# Tuning a nanobody against coenzyme PQQ synthesis protein D

The target is coenzyme PQQ synthesis protein D from Methylacidimicrobium.

Target sequence: MDIAKRERLERAGEAVSTEIDGAIVILQTEDGIYYQLDGVGRRIWELLEEPASLEALVSALVAEFEVDKNRCLADTEALLGELLERRLVRRVGDFR

Starting nanobody, numbered sequentially along the chain: QVQLVESGGGLVQAGGSLTLSCVASGRTFSTYAMGWFRQAPGKEREFVAAISARTGLKNYADSVKGRFTISRDDAKNTVYLQMNSLKPEETAVYYCAALGGGSNYPEPEVYDYWGQGTQVTVSS

Modelled complex:
């Protein structure tokens, strides 16, 4: 799933989360399915407490970690795509 | 095109622990979502746990949440299932499965490749 670099994403209102044993557990309240993220995925979820774009997330992660930017971009895009598919994240509506 | 081989099954006392392993042959393990399913005699195959490729997003059946942990090691082409606090009703053949596209799902019908299974027997 392609995500435009400046397109802002946000946690879906139907995705409620909590921390358990160092991981983020997310309940999608519409279908009752639980998901779990740890490591870098947990950090991306934390950064999405406020709406953010792929570009902004990658910039924050590169600034916080000594990681290759291209790898970080690919991994972050993959996770955001999966979070969108599962309705844990949504695109911010029309901002015009 | 992908062969999956489970190991680590056996007999364990209720309340005990067991680690299952599933080794994949093939070059594309790192791009597959991996799952564990189980089937007791006379029952339908049941979802246990799954892990997405790359992202590491995990999904667990409600019945095992907090007791089972799925993980993967792409360098070894292996997915693991750590099972703690085992119950007798978890006696079953446990199957490893792989799904192209990288996202995991609880439905067994979507998985492309399956192992032959490993027996887990939980005694009281």
């Amino acid at each position: 799933m392609d995500i435009a670099k400046r397109e802002r994403l946000e946690r879906a209102g139907e995705a409620v989360s909590t921390e358990i044993d160092g991981a983020i557990v997310i309940l999608q309240t519409e279908d009752g399915i639980y998901y779990q993220l740890d490591g870098v995925g947990r950090r991306i979820w934390e950064l999405l407490e406020e709406p953010a774009s792929l570009e902004a997330l990658v910039s924050a992660l590169v600034a916080e970690f000594e990681v290759d930017k291209n790898r970080c971009l690919a991994d972050t895009e993959a996770l955001l795509g999966e979070l969108l598919e599962r309705r844990l994240v949504r695109r911010v509506g029309d901002f015009r | 095109q992908v062969q999956l081989v489970e190991s680590g099954g056996g007999l364990v006392q209720a309340g005990g622990s067991l680690t299952l392993s599933c080794v994949a042959s093939g070059r594309t393990f790192s791009t597959y979502a991996m799952g564990w399913f189980r089937q007791a005699p006379g029952k339908e195959r049941e979802f246990v746990a799954a892990i997405s490729a790359r992202t590491g997003l995990k999904n667990y059946a409600d019945s095992v949440k907090g007791r089972f942990t799925i993980s993967r090691d792409d360098a070894k082409n292996t997915v693991y299932l750590q099972m703690n606090s085992l119950k007798p009703e978890e006696t079953a053949v446990y199957y490893c499965a792989a799904l192209g596209g990288g996202s995991n799902y609880p439905e067994p019908e979507v998985y492309d490749y399956w192992g032959q299974g490993t027996q887990v027997t939980v005694s009281s």

All structures and binding effects described here are computed predictions, not measurements.

## CDR2 and CDR3 along the target's helical surface

Candidate 1 pairs R54L with S103Q. The binder's R54, in CDR2, forms a salt bridge with target D75, while S103, in CDR3, hydrogen-bonds to target E85. Does this variant show enhanced predicted affinity over its parent sequence, the starting nanobody?

Result: No, diminished. The variant cannot be placed reliably on the target. Leucine has no charge to pair with D75, which may matter, but either mutation could be responsible.

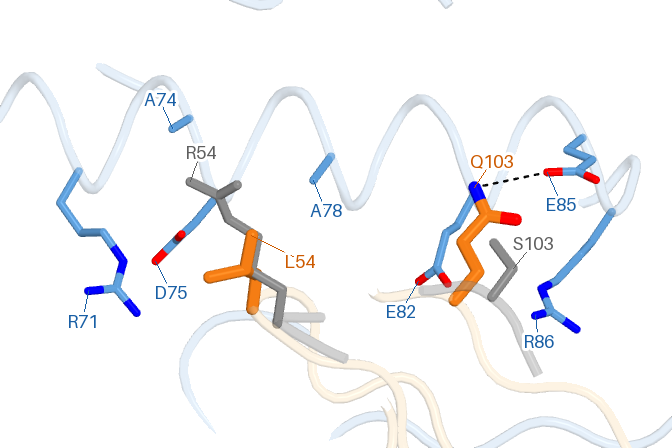
R54L and S103Q near target D75, E82 and E85, with old side chains gray, new ones orange and target residues blue. Only one of the repeated predictions is pictured each time, with dashes for its possible hydrogen bonds; some don't hold up in repeat predictions, and the text doesn't count them.

Candidate 2 changes CDR3 with N104T and Y105R. N104 makes a backbone hydrogen bond with target R86, and Y105 hydrogen-bonds to target E85. Is predicted binding increased, decreased or unchanged?

Result: Decreased. No dependable binding geometry emerges. Arginine looks like a natural partner for glutamate, but that possible attraction is apparently not enough in this combination.

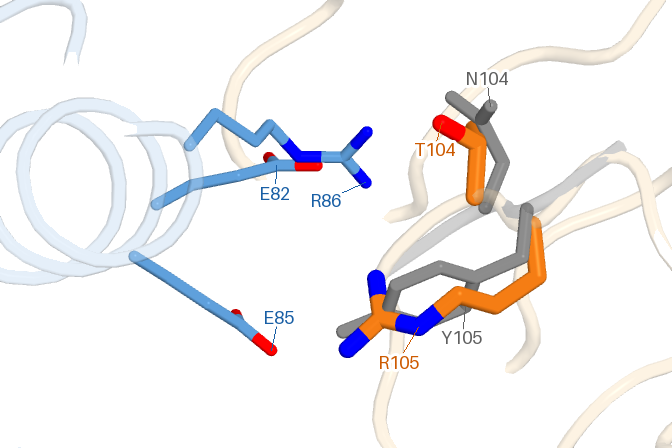
N104T and Y105R, overlaid on the parent's pose, near target E82, E85 and R86.

Candidate 3 combines G56Y and N104P. G56, in CDR2, only grazes target Q36, while N104 has its backbone bond with target R86. Could these mutations weaken the modelled interaction?

Result: Yes, they likely weaken it. The nanobody's position becomes uncertain. Removing glycine and introducing proline both restrict the backbone, so either loop may struggle to adopt a fitting shape.

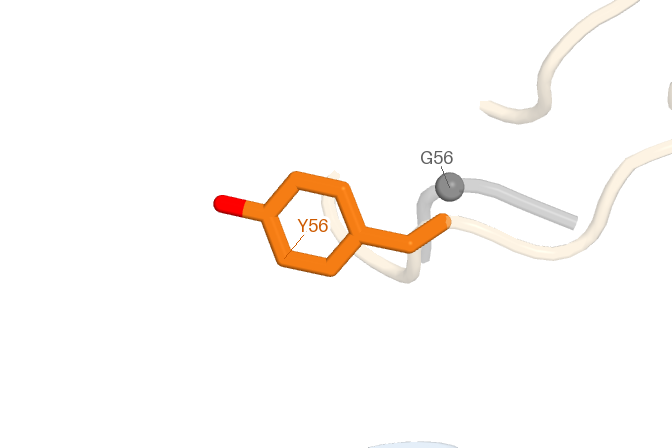
G56Y, with no target residue close enough to be drawn.

Candidate 4 carries L57N and N104F. L57, in CDR2, rests against target Y35, L37, E82 and R86, the last of which also bonds with the binder's N104. In which direction, if any, does predicted binding move?

Result: Downward, so the starting nanobody remains the parent sequence. There are no trustworthy new contacts to inspect. Polar asparagine may be a poor substitute for leucine beside Y35 and L37, although the bulky phenylalanine could also interfere.

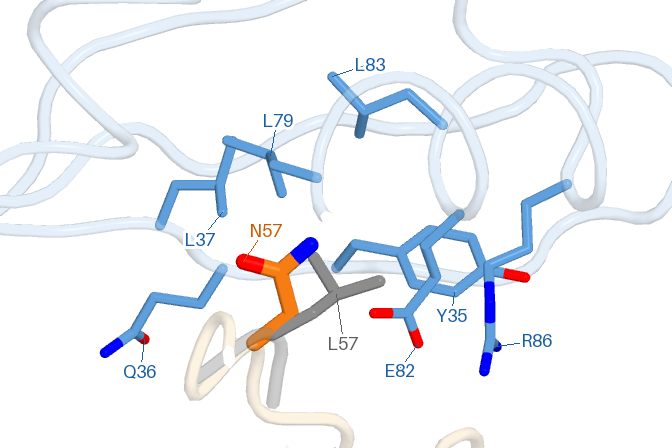
L57N, overlaid on the parent's pose, near target Y35, L37, E82 and R86.

Candidate 5 introduces T55Y and Y105R. T55, in CDR2, touches target A78 and L79 and hydrogen-bonds to E82, while the binder's Y105 bonds to target E85. Is computed affinity enhanced over the parent sequence?

Result: Yes, greatly enhanced, and this becomes the parent sequence. Y55 reaches target V40, I44, D75, T76 and L79 and hydrogen-bonds to T76. R105 forms a salt bridge with target E85, and the binder's R54 gains packing against target D75. Covering a largely hydrophobic patch between helices and pairing opposite charges could both help, but their shares cannot be separated.

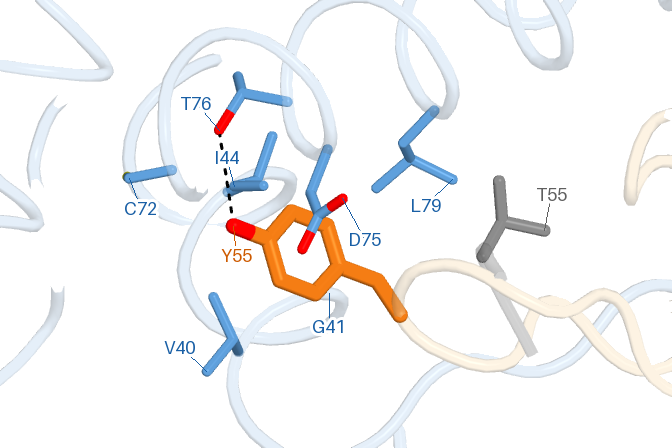
T55Y among target V40, I44, D75, T76 and L79.

## CDR2 between the target's strand and helices

Candidate 6 combines the reversion Y55T with L57M. Y55 occupies the target patch around V40, I44 and L79, and L57 lies against target Y35, L37, E82 and R86. How would you classify predicted binding: increased, decreased or unchanged?

Result: Sharply decreased. The complex is too uncertain to show new contacts. Threonine has less reach than tyrosine, and flexible methionine may fit less snugly than leucine, but neither mutation is tested alone.

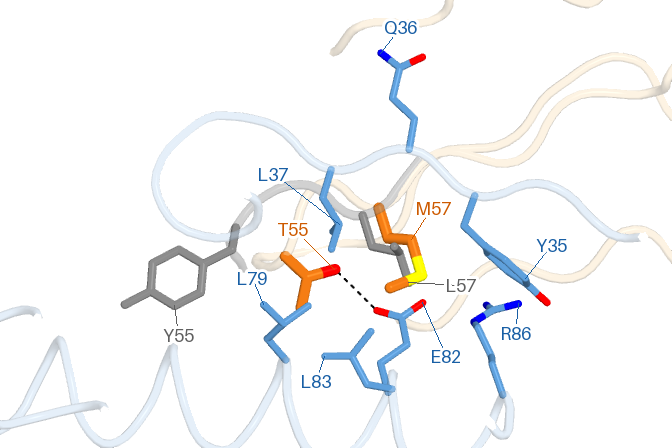
L57M and Y55T, shown with target Y35, L37, L79 and E82.

Candidate 7 brings together S52R and L57E. S52, in CDR2, hydrogen-bonds to target E82, which L57 also touches along with target Y35, L37 and R86. Could this pair weaken the predicted interaction?

Result: Yes, it likely weakens it considerably. No convincing arrangement is found. Arginine may be too large for serine's place, while glutamate would put a negative charge beside the target's nonpolar L37 and acidic E82.

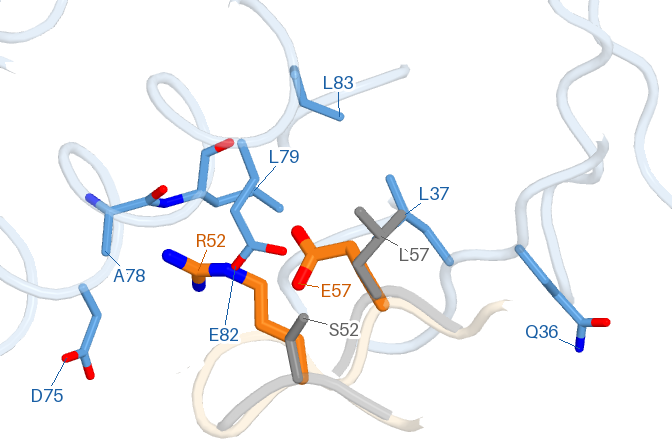
L57E and S52R, overlaid on the parent's pose, near target L37, A78, L79 and E82.

Candidate 8 makes K58S and N104D. K58, in CDR2, lies against target Q36, pairs with it backbone to backbone and forms a salt bridge with target D38. N104 holds target R86 through backbone and additional hydrogen bonding. Which way, if either, does computed binding shift?

Result: Steeply downward. The binding mode is left unresolved. Serine could keep the backbone pairing but not the salt bridge, and both mutations make the binder more negative, which may suit this acid-rich site poorly.

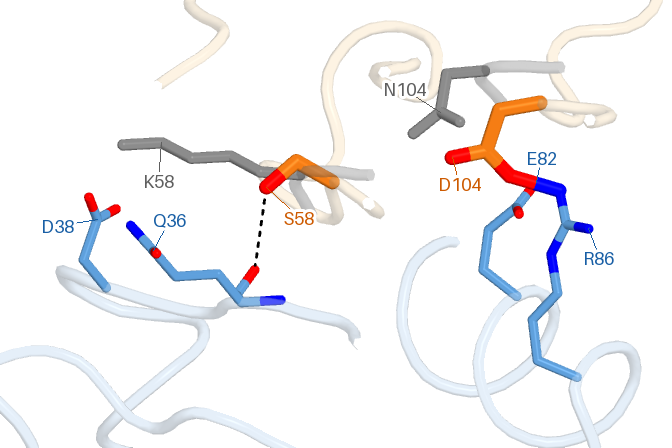
K58S and N104D with target Q36, D38, E82 and R86.

Candidate 9 couples L57E with N104Q. L57 spans the target's strand residues Y35 and L37 and helical residues E82 and R86, while N104 hydrogen-bonds to that same R86. Does this variant have enhanced predicted affinity?

Result: No, greatly diminished. Its placement on the target is unreliable. L57E has now fared badly with different partners, which suggests, without isolating the cause, that a charge is unwelcome in this packed position.

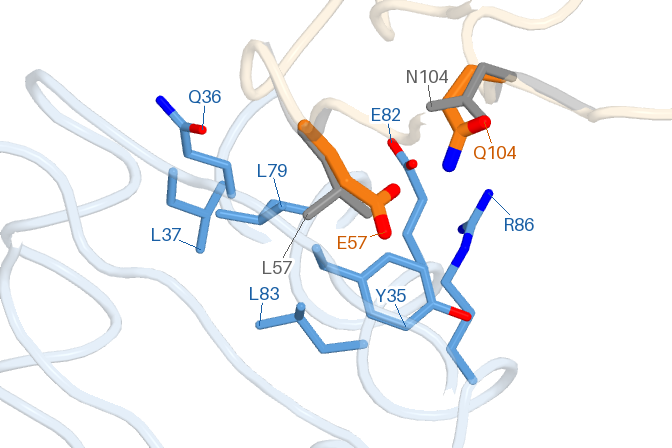
L57E and N104Q, overlaid on the parent's pose, near target Y35, L37, E82 and R86.

Candidate 10 has L57N and S103G. In the parent sequence, L57 and S103 both lean on target E82, and L57 also meets target Y35, L37 and R86. Is modelled binding increased, decreased or unchanged?

Result: Strongly decreased. New contacts cannot be assigned with confidence. Asparagine is close to leucine in size, so lost hydrophobic character is a plausible cause, though glycine may also loosen CDR3.

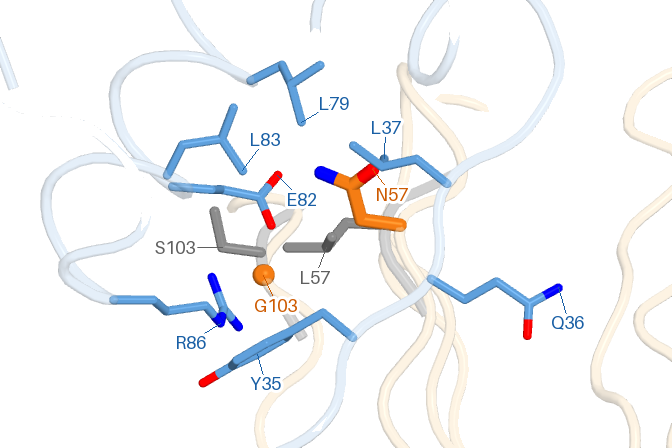
L57N and S103G, overlaid on the parent's pose, near target Y35, L37 and E82.

Candidate 11 alters CDR2 with L57P and N59D. Both original residues touch target Y35, with L57 extending to target L37, E82 and R86. Might these mutations weaken the computed interaction?

Result: Yes, they likely weaken it severely. The prediction settles on no clear orientation. Proline could distort the backbone just where the binder's K58 pairs with target Q36, although N59D may contribute.

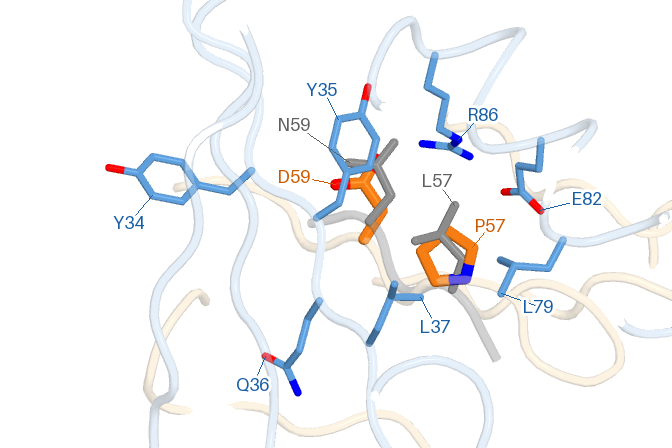
L57P and N59D beside target Y35, Q36, L37 and R86.

## The hydrophobic patch and the surface around target Y35

Candidate 12 joins Y55F to G56D. Y55 sits in the target's hydrophobic patch and hydrogen-bonds to T76, while G56 just brushes target Q36 and L37. What is the direction of any predicted change in binding?

Result: Downward, by a large margin. No reliable picture of the complex results. Phenylalanine keeps the ring but lacks the hydroxyl, and aspartate adds charge where glycine allowed flexibility. Either could account for the loss.

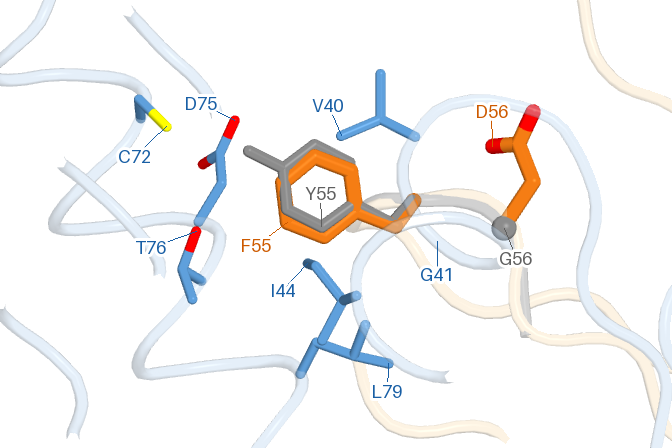
Y55F and G56D, shown with target V40, I44, T76 and L79.

Candidate 13 consists of N59D and G102Q. N59 rests on target Y35, and G102, in CDR3, has only marginal contact with target E82. Is expected affinity enhanced relative to the parent sequence?

Result: No, diminished. D59 keeps the Y35 contact and gains a salt bridge with target R86, while Q102 merely skims target A78. Elsewhere, the binder's Y55 loses its hydrogen bond to target T76. A new salt bridge apparently need not repay a disturbance in another part of the interface.

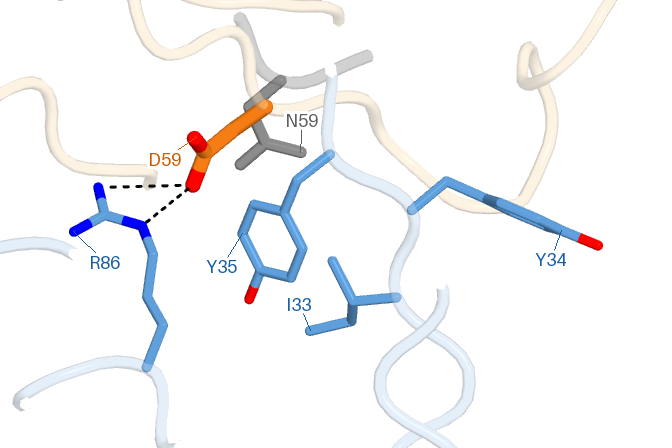
N59D near target I33, Y34, Y35 and R86.

Candidate 14 applies R54S and Y55T. R54 lies against target D75, and Y55 contacts target V40, I44, D75, T76 and L79. Would you call predicted binding increased, decreased or unchanged?

Result: Greatly decreased. The nanobody has no well-defined position on the target. Shortening these neighbors together may remove too much contact around D75.

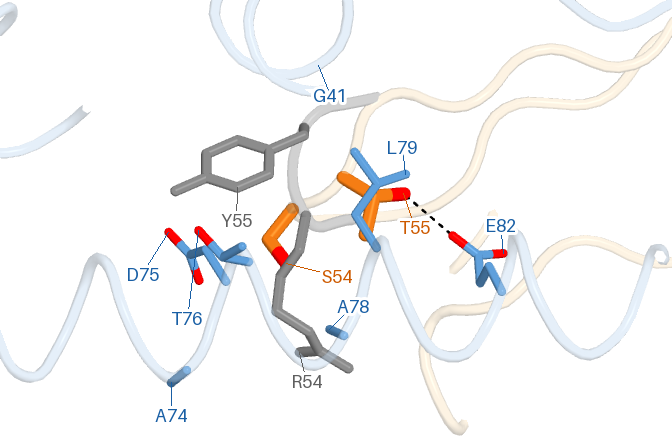
Y55T and R54S near target D75, T76, A78 and L79.

Candidate 15 contains Y55N and N104E. Y55 covers the target's hydrophobic patch and bonds to T76, and N104 bonds to target R86. Could the pair weaken the modelled interaction?

Result: Yes, it likely weakens it markedly. The modelled contacts are too doubtful to interpret. Asparagine offers little nonpolar surface to the patch, and glutamate, though it could attract R86, may be repelled by target E82 and E85.

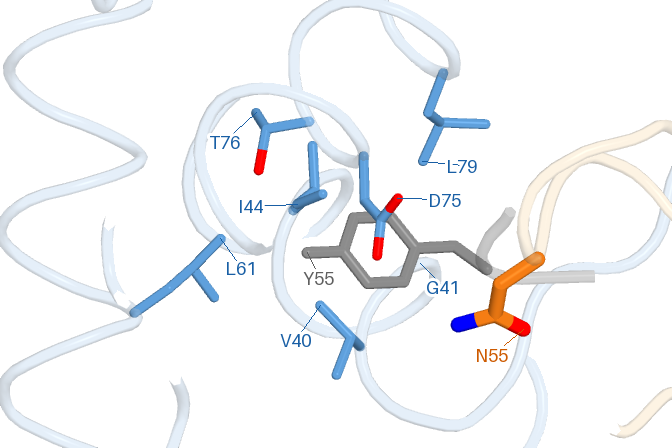
Y55N with target V40, I44, T76 and L79.

Candidate 16 pairs Y55T with N59A. Y55 contacts the target patch that includes V40, I44 and T76, and N59 touches target Y35. In which direction, if any, does predicted binding go?

Result: Upward, and this becomes the parent sequence. T55 returns to target A78 and L79 and its hydrogen bond with E82, while A59 stays against target Y35. The binder's Y60 gains a backbone pairing with target Y34, its D62 meets that same tyrosine, and its P106 meets target I33. In exchange, binder R54 and L57 lose their packing against target D75 and R86 respectively, and binder K58 loses its salt bridge with target D38.

The small alanine may let the binder settle more closely along the target's strand. Tyrosine at 55 is evidently dispensable here, so the earlier losses involving Y55T probably depend on the accompanying residues.

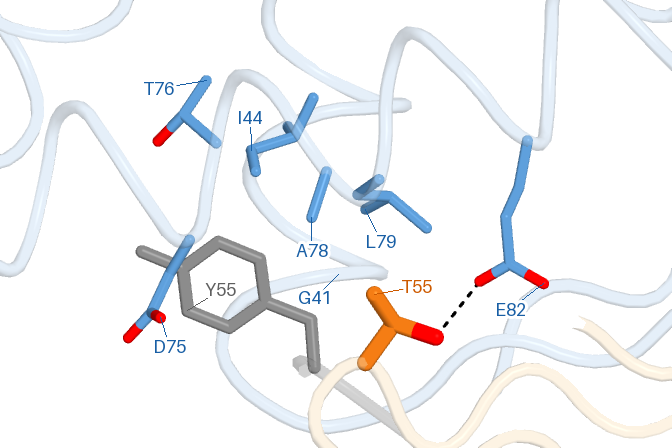
Y55T near target T76, A78, L79 and E82.

Candidate 17 introduces T55M and P106E. T55 touches target A78 and L79 and bonds to E82, while P106, in CDR3, rests on target I33. Does this variant show enhanced computed affinity over the parent sequence?

Result: Yes, enhanced, and both mutations are carried forward. M55 reaches target V40, I44, D75 and L79. E106 keeps the I33 contact and adds a salt bridge with target R86. The binder's R54 regains packing against target D75, and its N104 regains a hydrogen bond to R86. Refilling the hydrophobic patch and adding a charge pair are both plausible contributors.

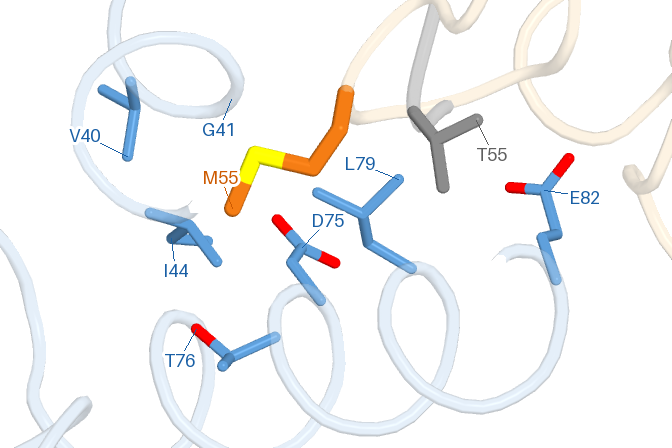
T55M among target V40, I44, D75 and L79.

Candidate 18 makes L57I and E106D. L57 contacts target Y35, L37 and E82, and E106 touches target I33 and pairs with R86. Is predicted binding increased, decreased or unchanged?

Result: Sharply decreased, so the parent sequence stands. I57 touches target L37, L79 and E82 but no longer Y35. D106 retains target I33 but loses the salt bridge, and the binder's R54 stops packing against target D75. Both mutations preserve chemical class, which suggests that branching, reach or both matter here.

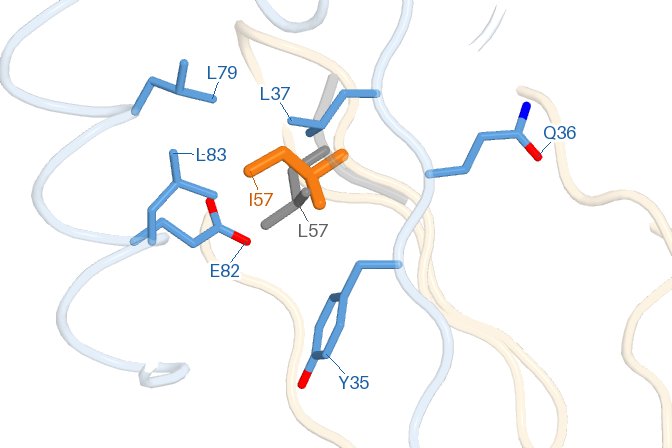
L57I near target Y35, L37, L79 and E82.

## The whole interface

The best design is candidate 17, which carries T55M, N59A, Y105R and P106E. It is predicted to bind far better than the starting nanobody, with a confidently modelled interface.

Final sequence: QVQLVESGGGLVQAGGSLTLSCVASGRTFSTYAMGWFRQAPGKEREFVAAISARMGLKAYADSVKGRFTISRDDAKNTVYLQMNSLKPEETAVYYCAALGGGSNREEPEVYDYWGQGTQVTVSS

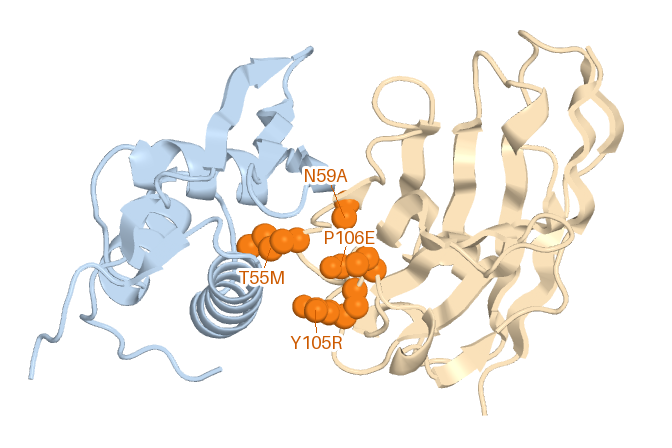
The final complex, with the target pale blue, the binder pale orange and side chains that differ from the start as orange spheres.

The predictions favor a CDR2 that lies along the target's strand, with binder K58 and Y60 pairing backbones with target Q36 and Y34, and a small alanine at 59. They favor leucine at 57 against target Y35 and L37. At 55, methionine or tyrosine reaches target V40, I44 and L79, although threonine is workable alongside A59.

On the helical side, the favored binder presents R54 to target D75, S52 and S103 to E82, a positive R105 to E85, and both N104 and a long acidic E106 to R86.

Because mutations come in pairs, the warnings are tentative. The predictions discourage replacing the binder's L57, even with isoleucine or methionine, changing G56 or N104, placing aspartate at 59, and shortening R54 or E106.